Biochemist: What surface does this nanobody cover on ferrous iron transport protein A from a Calditrichota bacterium?

The target sequence: MKTLNDLKPGEKATICGFADRDADMAYLMELGMMEGTTVTFVKSAPLGDPIEIDVRGYHLSLRRSRARAIQVAG

The starting nanobody: EVQLVESGGGLVQAGESLRLSCAASGSISSDYVMGWYRQPPGKQREGVAAILSDDSTAYAESVKGRFAISKANAKNTVYLQMNSLRPEDTAVYYCKVFQRGQSYWGQGTQVTVSS

The two are predicted to dock like this:
């Protein structure tokens, strides 16, 4: 399953699912990270983790472990 | 029950900094999310910054690079460092805790930035 963790800088993808439903994921969904939303991979930190993502006017710095729980198509 | 106490708001001039604090008490789970929202005069409440249980963060594009969220897990406290403040940052700032499917809100602290 392709996830946010598999994207490269500049790449866009559409969220199609979530591997977990914990409090963190519920909060991200309240910010608009829902199925059908387009996200952009901006870059990874110099040490490779976390990654930076743009979505619906928010700038996210996500641990790669969190990014692996966000499934994408595109 | 979760109770939130916000502090650090005030009146400042454009370009200055403020640091907001929000202390959570009561039945705090080990798996919680804390964040800041703001309500500008005459506008809807909007998200500003959040820090997740795994230290992932989210920032509104309008504040990225100027604001920094952090937390002190031992104190169940979240901070919002607000630098390079602008008049458009004027708002009531609310702390929010989300856990176990429920949201808890602080009473809000006023931040006013004059030019």
């Amino acid at each position: 399953m392709k996830t946010l963790n598999d994207l490269k800088p500049g790449e866009k993808a559409t969220i199609c699912g979530f591997a977990d439903r914990d409090a963190d994921m519920a909060y991200l969904m309240e910010l608009g990270m829902m199925e059908g939303t387009t996200v952009t991979f901006v870059k990874s930190a110099p040490l490779g983790d976390p990654i930076e993502i743009d979505v619906r006017g928010y700038h996210l710095s996500l641990r790669r472990s969190r990014a692996r729980a966000i499934q994408v198509a595109g | 029950e979760v109770q939130l106490v916000e502090s650090g708001g005030g009146l400042v001039q454009a370009g200055e900094s403020l640091r907001l604090s929000c202390a959570a008490s009561g039945s705090i789970s080990s798996d919680y999310v804390m964040g800041w929202y703001r309500q500008p005069p005459g506008k809807q409440r909007e998200g500003v910054a959040a820090i997740l249980s795994d230290d992932s963060t989210a920032y509104a594009e309008s504040v990225k690079g100027r604001f920094a969220i952090s937390k002190a897990n031992a104190k169940n406290t979240v901070y919002l460092q607000m630098n390079s403040l602008r008049p458009e940052d004027t708002a009531v700032y609310y702390c929010k805790v989300f856990q176990r499917g429920q949201s808890y809100w602080g009473q809000g602290t006023q931040v006013t930035v004059s030019s």

Structural biologist: It covers a target helix bearing Asp24, Tyr27 and Glu30, and a strand around His59 and Ser61 that pairs with its CDR2 backbone. All structures and changes in binding here are computed, not measured. Numbering is sequential along each chain, with no antibody scheme.

Biochemist: The first step puts glycine in place of binder Ser56, which touches target Leu62 and hydrogen-bonds to the Arg63 backbone. What happens?

Structural biologist: The modelled interaction gets stronger, making this the incumbent, the design we build on. Gly56 only grazes target Ser61, so the gain may reflect backbone freedom or less crowding.

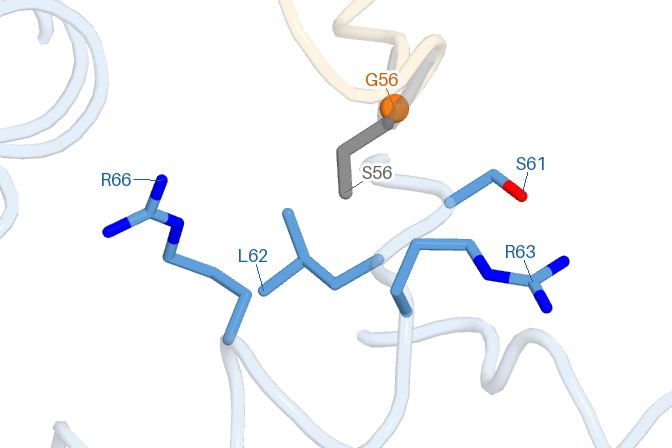
Glycine (new, orange) in place of Ser56 (old, gray), with target Ser61, Leu62 and Arg63 in blue. The close-ups each come from a single predicted structure, whose polar contacts are dashed; a bond that most other predictions lack is treated as absent in the text.

Biochemist: What about tyrosine in place of Leu52, which rests on target Asp24 and Leu28, with glutamate in place of Tyr59, whose backbone pairs with target His59?

Structural biologist: That is a far poorer predicted binder. No reliable pose emerges, and neither mutation can be singled out.

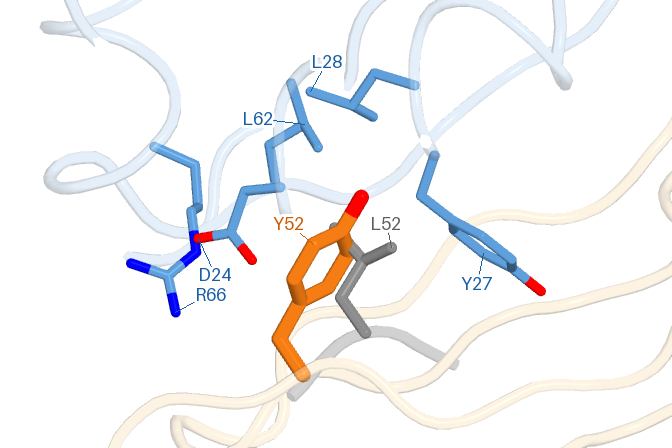
Tyrosine in place of Leu52, near target Asp24, Tyr27 and Leu28.

Biochemist: And tryptophan in place of Thr57, whose backbone pairs with target Ser61?

Structural biologist: Predicted binding is essentially unchanged, so threonine stays. Tryptophan keeps the pairing and covers target Glu52, His59, Leu60 and Ser61, but contacts lost at Tyr27 and Leu28 may offset that.

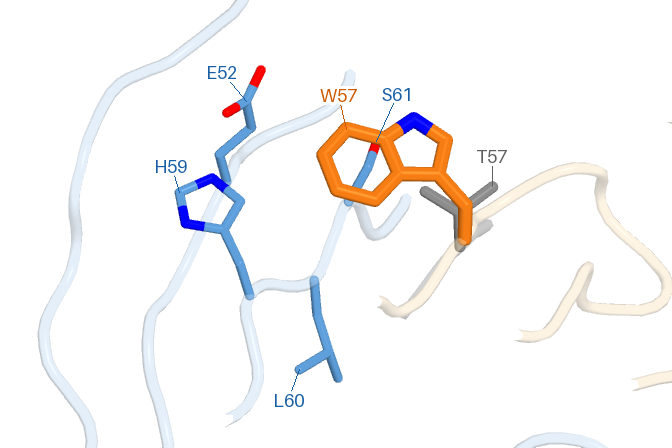
Tryptophan in place of Thr57, with target Glu52, His59, Leu60 and Ser61.

Biochemist: Suppose we have methionine in place of Leu52, against target Asp24 and Leu28?

Structural biologist: It is much less likely to bind, by the model. There is no dependable pose to explain why so conservative a mutation costs so much.

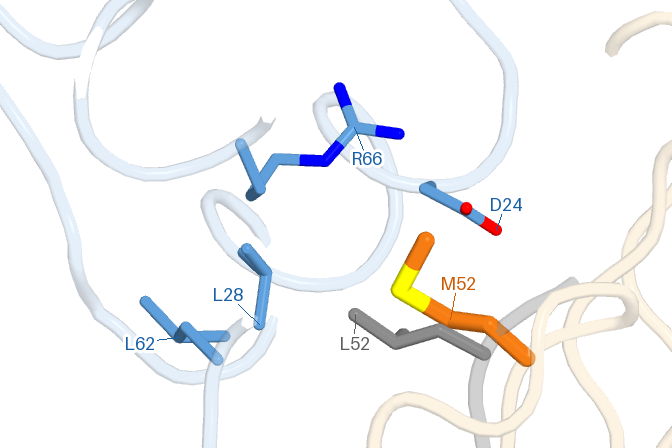
Methionine in place of Leu52, overlaid on the earlier pose, near target Asp24 and Leu28.

Biochemist: Next is tyrosine in place of Asp31, near the like charge of target Asp24, with phenylalanine in place of Thr57, the backbone partner of target Ser61.

Structural biologist: The modelled interface deteriorates. Tyr31 hardly reaches target Ala23, Phe57 keeps the pairing and leans on Ser61, and binder Lys96 leaves target Tyr27. The rings seem to gain little for their bulk.

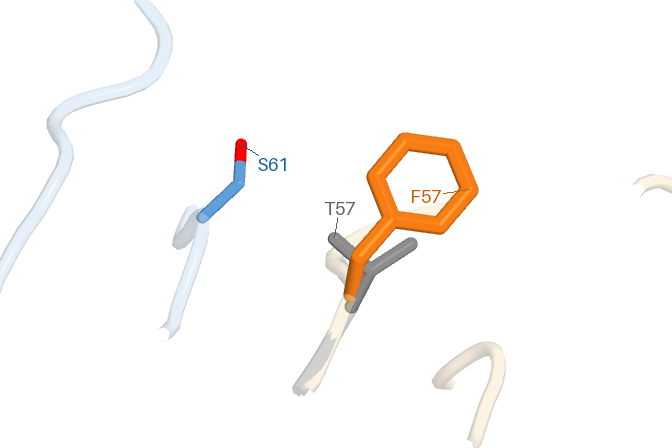
Phenylalanine in place of Thr57, beside target Ser61.

Biochemist: In CDR3, Lys96 touches target Tyr27 and forms a salt bridge with Glu30, while Phe98 covers target Ala23 and Ala26. What of tyrosine in place of Lys96 and valine in place of Phe98?

Structural biologist: Together they are predicted to weaken binding greatly, leaving no trustworthy pose. Losing the salt bridge is a plausible cause, though it isn't isolated.

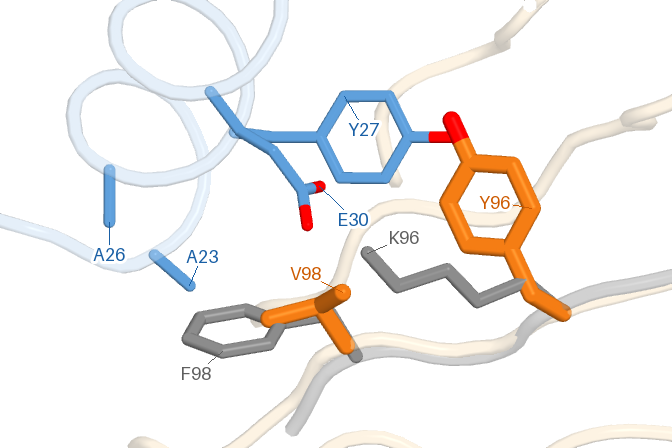
Tyrosine in place of Lys96 and valine in place of Phe98, overlaid on the earlier pose, near target Ala23, Ala26, Tyr27 and Glu30.

Biochemist: How about lysine in place of Tyr32, which has no consistent contact, plus methionine in place of Leu52, on target Asp24 and Leu28?

Structural biologist: This is a better predicted binder, and both mutations carry forward. Met52 keeps those contacts and adds target Tyr27, which loses binder Tyr37 and Lys96 but gains Ala58. Methionine alone fares badly, so Lys32 makes the difference here. It only brushes target Ala23 and Asp24, but its positive charge may ease an acidic neighbourhood.

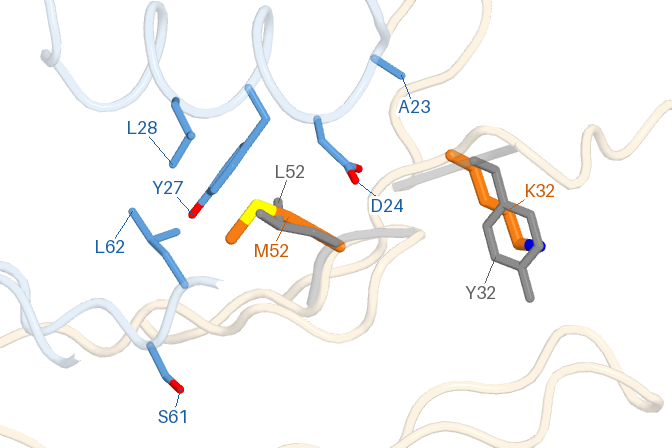
Lysine in place of Tyr32 and methionine in place of Leu52, with target Ala23, Asp24, Tyr27 and Leu28.

Biochemist: Now take glycine in place of binder Asp54, which bonds to target Asp24 through its backbone and salt-bridges Arg66, and proline in place of Phe98, over target Ala23 and Ala26.

Structural biologist: The modelled interaction gets far weaker, with no convincing pose. Glycine might loosen CDR2, or proline might distort CDR3.

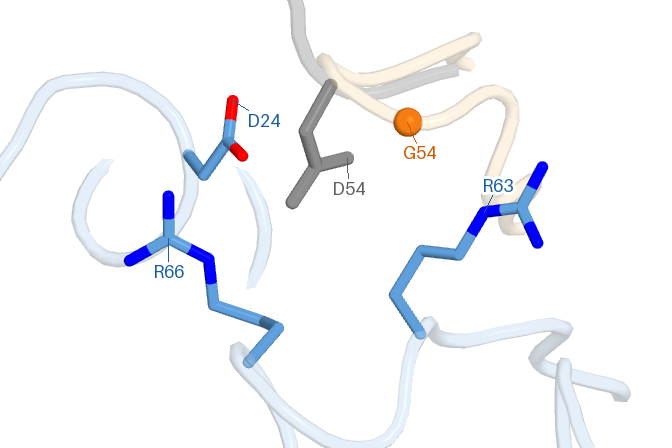
Glycine in place of binder Asp54, near target Asp24, Arg63 and Arg66.

Biochemist: And leucine in place of Gly56, which just skims target Ser61?

Structural biologist: Binding becomes much less likely, by the model, and the placement is uncertain. With glycine ahead of both serine and leucine, this turn probably needs smallness or flexibility.

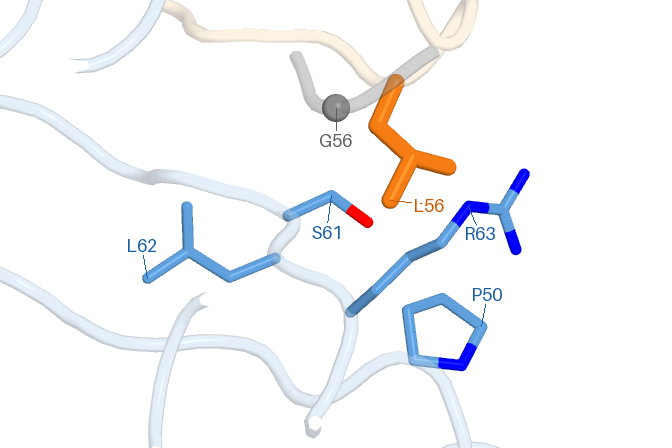
Leucine in place of Gly56, near target Pro50, Ser61, Leu62 and Arg63.

Biochemist: What follows from glutamine in place of Met52, on target Asp24, Tyr27 and Leu28, with tryptophan in place of Thr57, paired with target Ser61?

Structural biologist: The modelled interface deteriorates sharply. Trp57 covers the strand again, but Gln52 retains only target Asp24. Since tryptophan alone is neutral earlier, I suspect the polar amide suits this hydrophobic patch poorly.

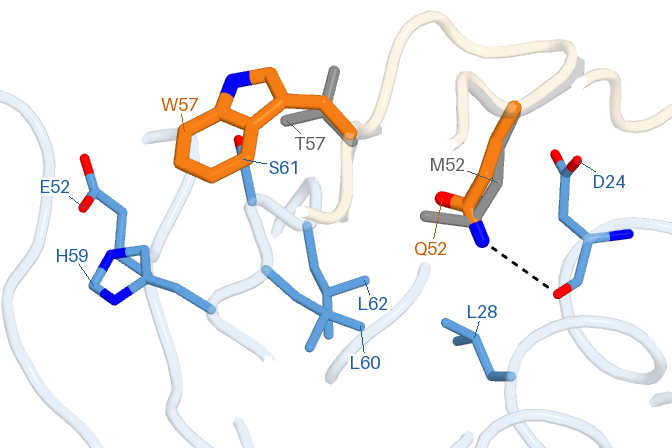
Glutamine in place of Met52 and tryptophan in place of Thr57, with target Asp24, Leu28, His59 and Ser61.

Biochemist: Binder Asp54 sits near target Asp24 and salt-bridges Arg66. What about serine in place of Asp54, again with tryptophan in place of Thr57 opposite target Ser61?

Structural biologist: The pair is predicted to strengthen binding and joins the incumbent. Ser54 adds a side-chain hydrogen bond to target Asp24 and still touches Arg66, while Trp57 covers the strand. Binder Tyr37 and Gly47 gain hydrogen bonds to target Glu30 and Tyr58 respectively, though binder Lys64 loses its salt bridge to target Glu52. Trading repulsion for a hydrogen bond probably helps, but serine's share isn't isolated.

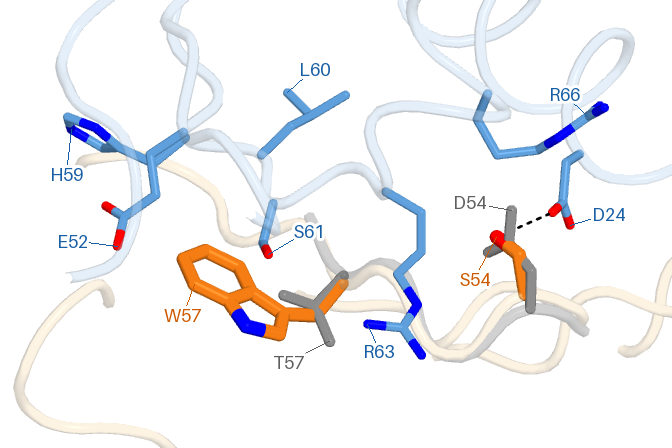
Serine in place of binder Asp54 and tryptophan in place of Thr57, with target Asp24, His59, Ser61 and Arg66.

Biochemist: Then comes phenylalanine in place of Met52, now touching target Asp24, Tyr27, Leu28 and Leu62, with leucine in place of Trp57 on the strand.

Structural biologist: That makes a poorer predicted binder. Phe52 reaches the same residues, but Leu57 keeps only the backbone pairing, and binder Ser53 loses a hydrogen bond to target Asp24. Either loss could matter.

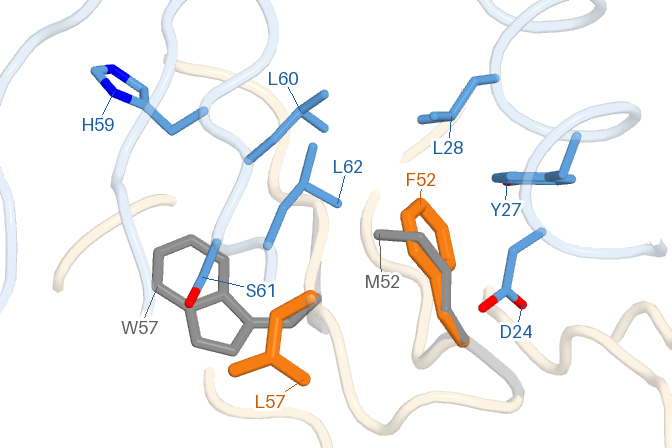
Phenylalanine in place of Met52 and leucine in place of Trp57, with target Asp24, Tyr27, His59 and Ser61.

Biochemist: What about threonine in place of Ala50, against target Tyr27, and valine in place of Phe98, against target Ala23 and Ala26?

Structural biologist: The modelled interaction weakens. Thr50 adds a hydrogen bond to target Tyr27, but Val98 scarcely meets Ala23, and binder Asp31 and Ser53 each lose a hydrogen bond. Those losses may outweigh the gain.

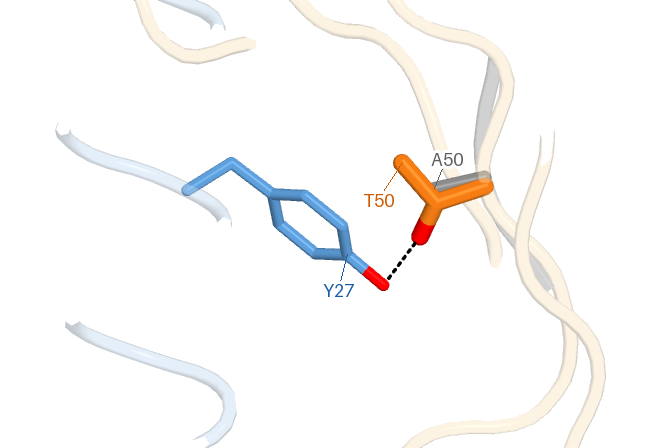
Threonine in place of Ala50, beside target Tyr27.

Biochemist: And leucine in place of Val33, on target Ala23 and Tyr27, with isoleucine in place of Phe98, on those two alanines?

Structural biologist: Predicted binding holds about level, so the incumbent stays. Leu33 keeps only target Tyr27, while Ile98 touches Ala23 and Tyr27. Hydrophobic contact seems merely redistributed.

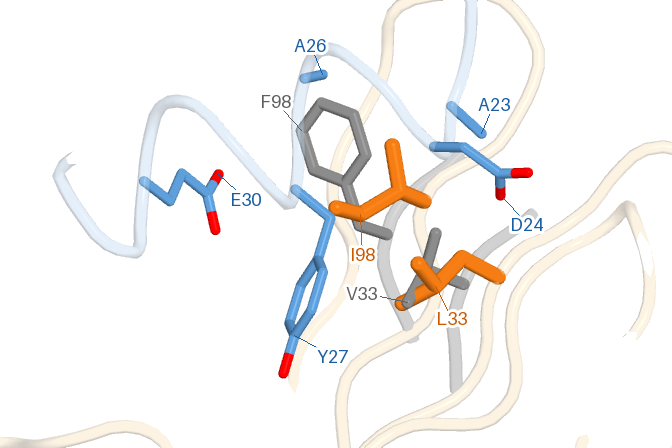
Leucine in place of Val33 and isoleucine in place of Phe98, with target Ala23, Ala26 and Tyr27.

Biochemist: Consider phenylalanine in place of Met52, between the helix and target Leu62, with aspartate in place of Ser54, which contacts target Asp24 and Arg66.

Structural biologist: This design is less likely to bind, by the model. Phe52 misses target Leu62, and the aspartate regains the Arg66 salt bridge but faces Asp24 without hydrogen bonds. Repulsion may contribute, although both steps with Phe52 fall behind.

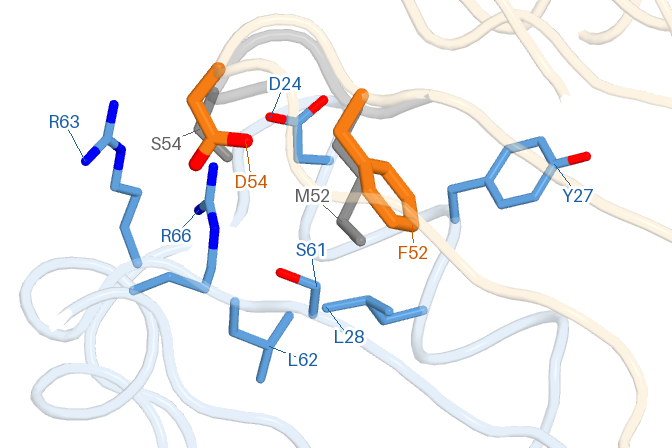
Phenylalanine in place of Met52 and aspartate in place of Ser54, with target Asp24, Leu62 and Arg66.

Biochemist: What does methionine do in place of Phe98, over target Ala23 and Ala26?

Structural biologist: The modelled interface improves, giving a new incumbent. Met98 lies along target Ala26, Tyr27 and Glu30, perhaps because a flexible chain follows the helix better than a ring or a short, branched one.

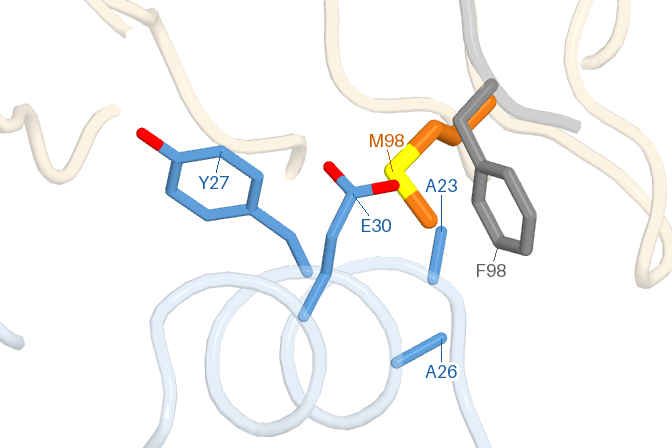
Methionine in place of Phe98, with target Ala23, Ala26, Tyr27 and Glu30.

Biochemist: And isoleucine in place of Ala50, on target Tyr27, with phenylalanine in place of Ser53, which hydrogen-bonds to target Asp24?

Structural biologist: They are predicted to weaken binding severely. Ile50 adds target Leu31, but Phe53 keeps only the backbone bond to Asp24, and binder Met52 and Ala58 lose target Tyr27. Crowding or the missing hydroxyl could be responsible.

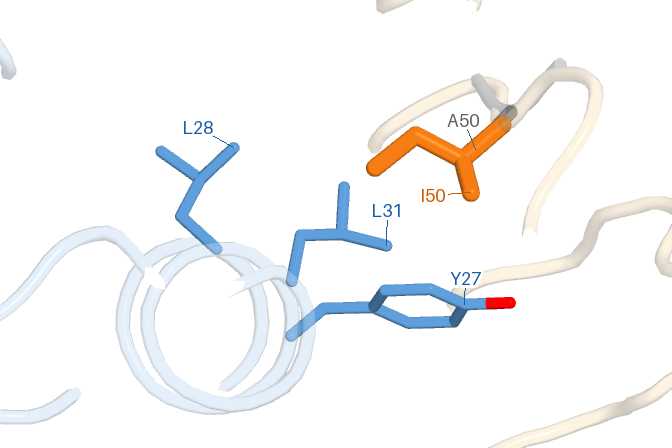
Isoleucine in place of Ala50, with target Tyr27, Leu28 and Leu31.

Biochemist: Which design comes out best?

Structural biologist: The one carrying Lys32, Met52, Ser54, Gly56, Trp57 and Met98. It is a far better predicted binder than the start, with a confidently modelled interface.

Its sequence: EVQLVESGGGLVQAGESLRLSCAASGSISSDKVMGWYRQPPGKQREGVAAIMSSDGWAYAESVKGRFAISKANAKNTVYLQMNSLRPEDTAVYYCKVMQRGQSYWGQGTQVTVSS

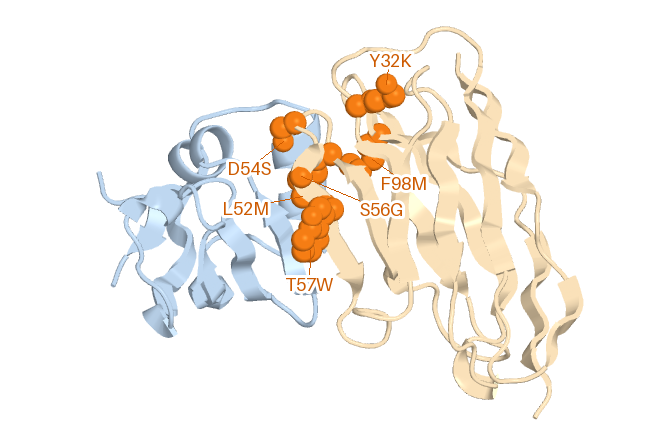
The final complex, with the target pale blue, the binder pale orange and the mutated side chains as orange spheres.

Biochemist: So what does this target want from a binder?

Structural biologist: The predictions favor flexible hydrophobic side chains around target Tyr27: methionine at binder position 98, and at 52 when Lys32 accompanies it. They favor small hydrogen-bond donors at binder positions 53 and 54 facing target Asp24, and glycine at 56. Binder Lys96 keeps its salt bridge to target Glu30, while the backbones of binder Trp57, Tyr59 and Glu61 pair along the target's edge, with the tryptophan lying across the strand.

They disfavor bulk at binder position 56. On the less direct evidence of paired mutations, they also disfavor aromatic or polar residues at 52, larger side chains at 50 and 53, negative charge at 54, and giving up Lys96.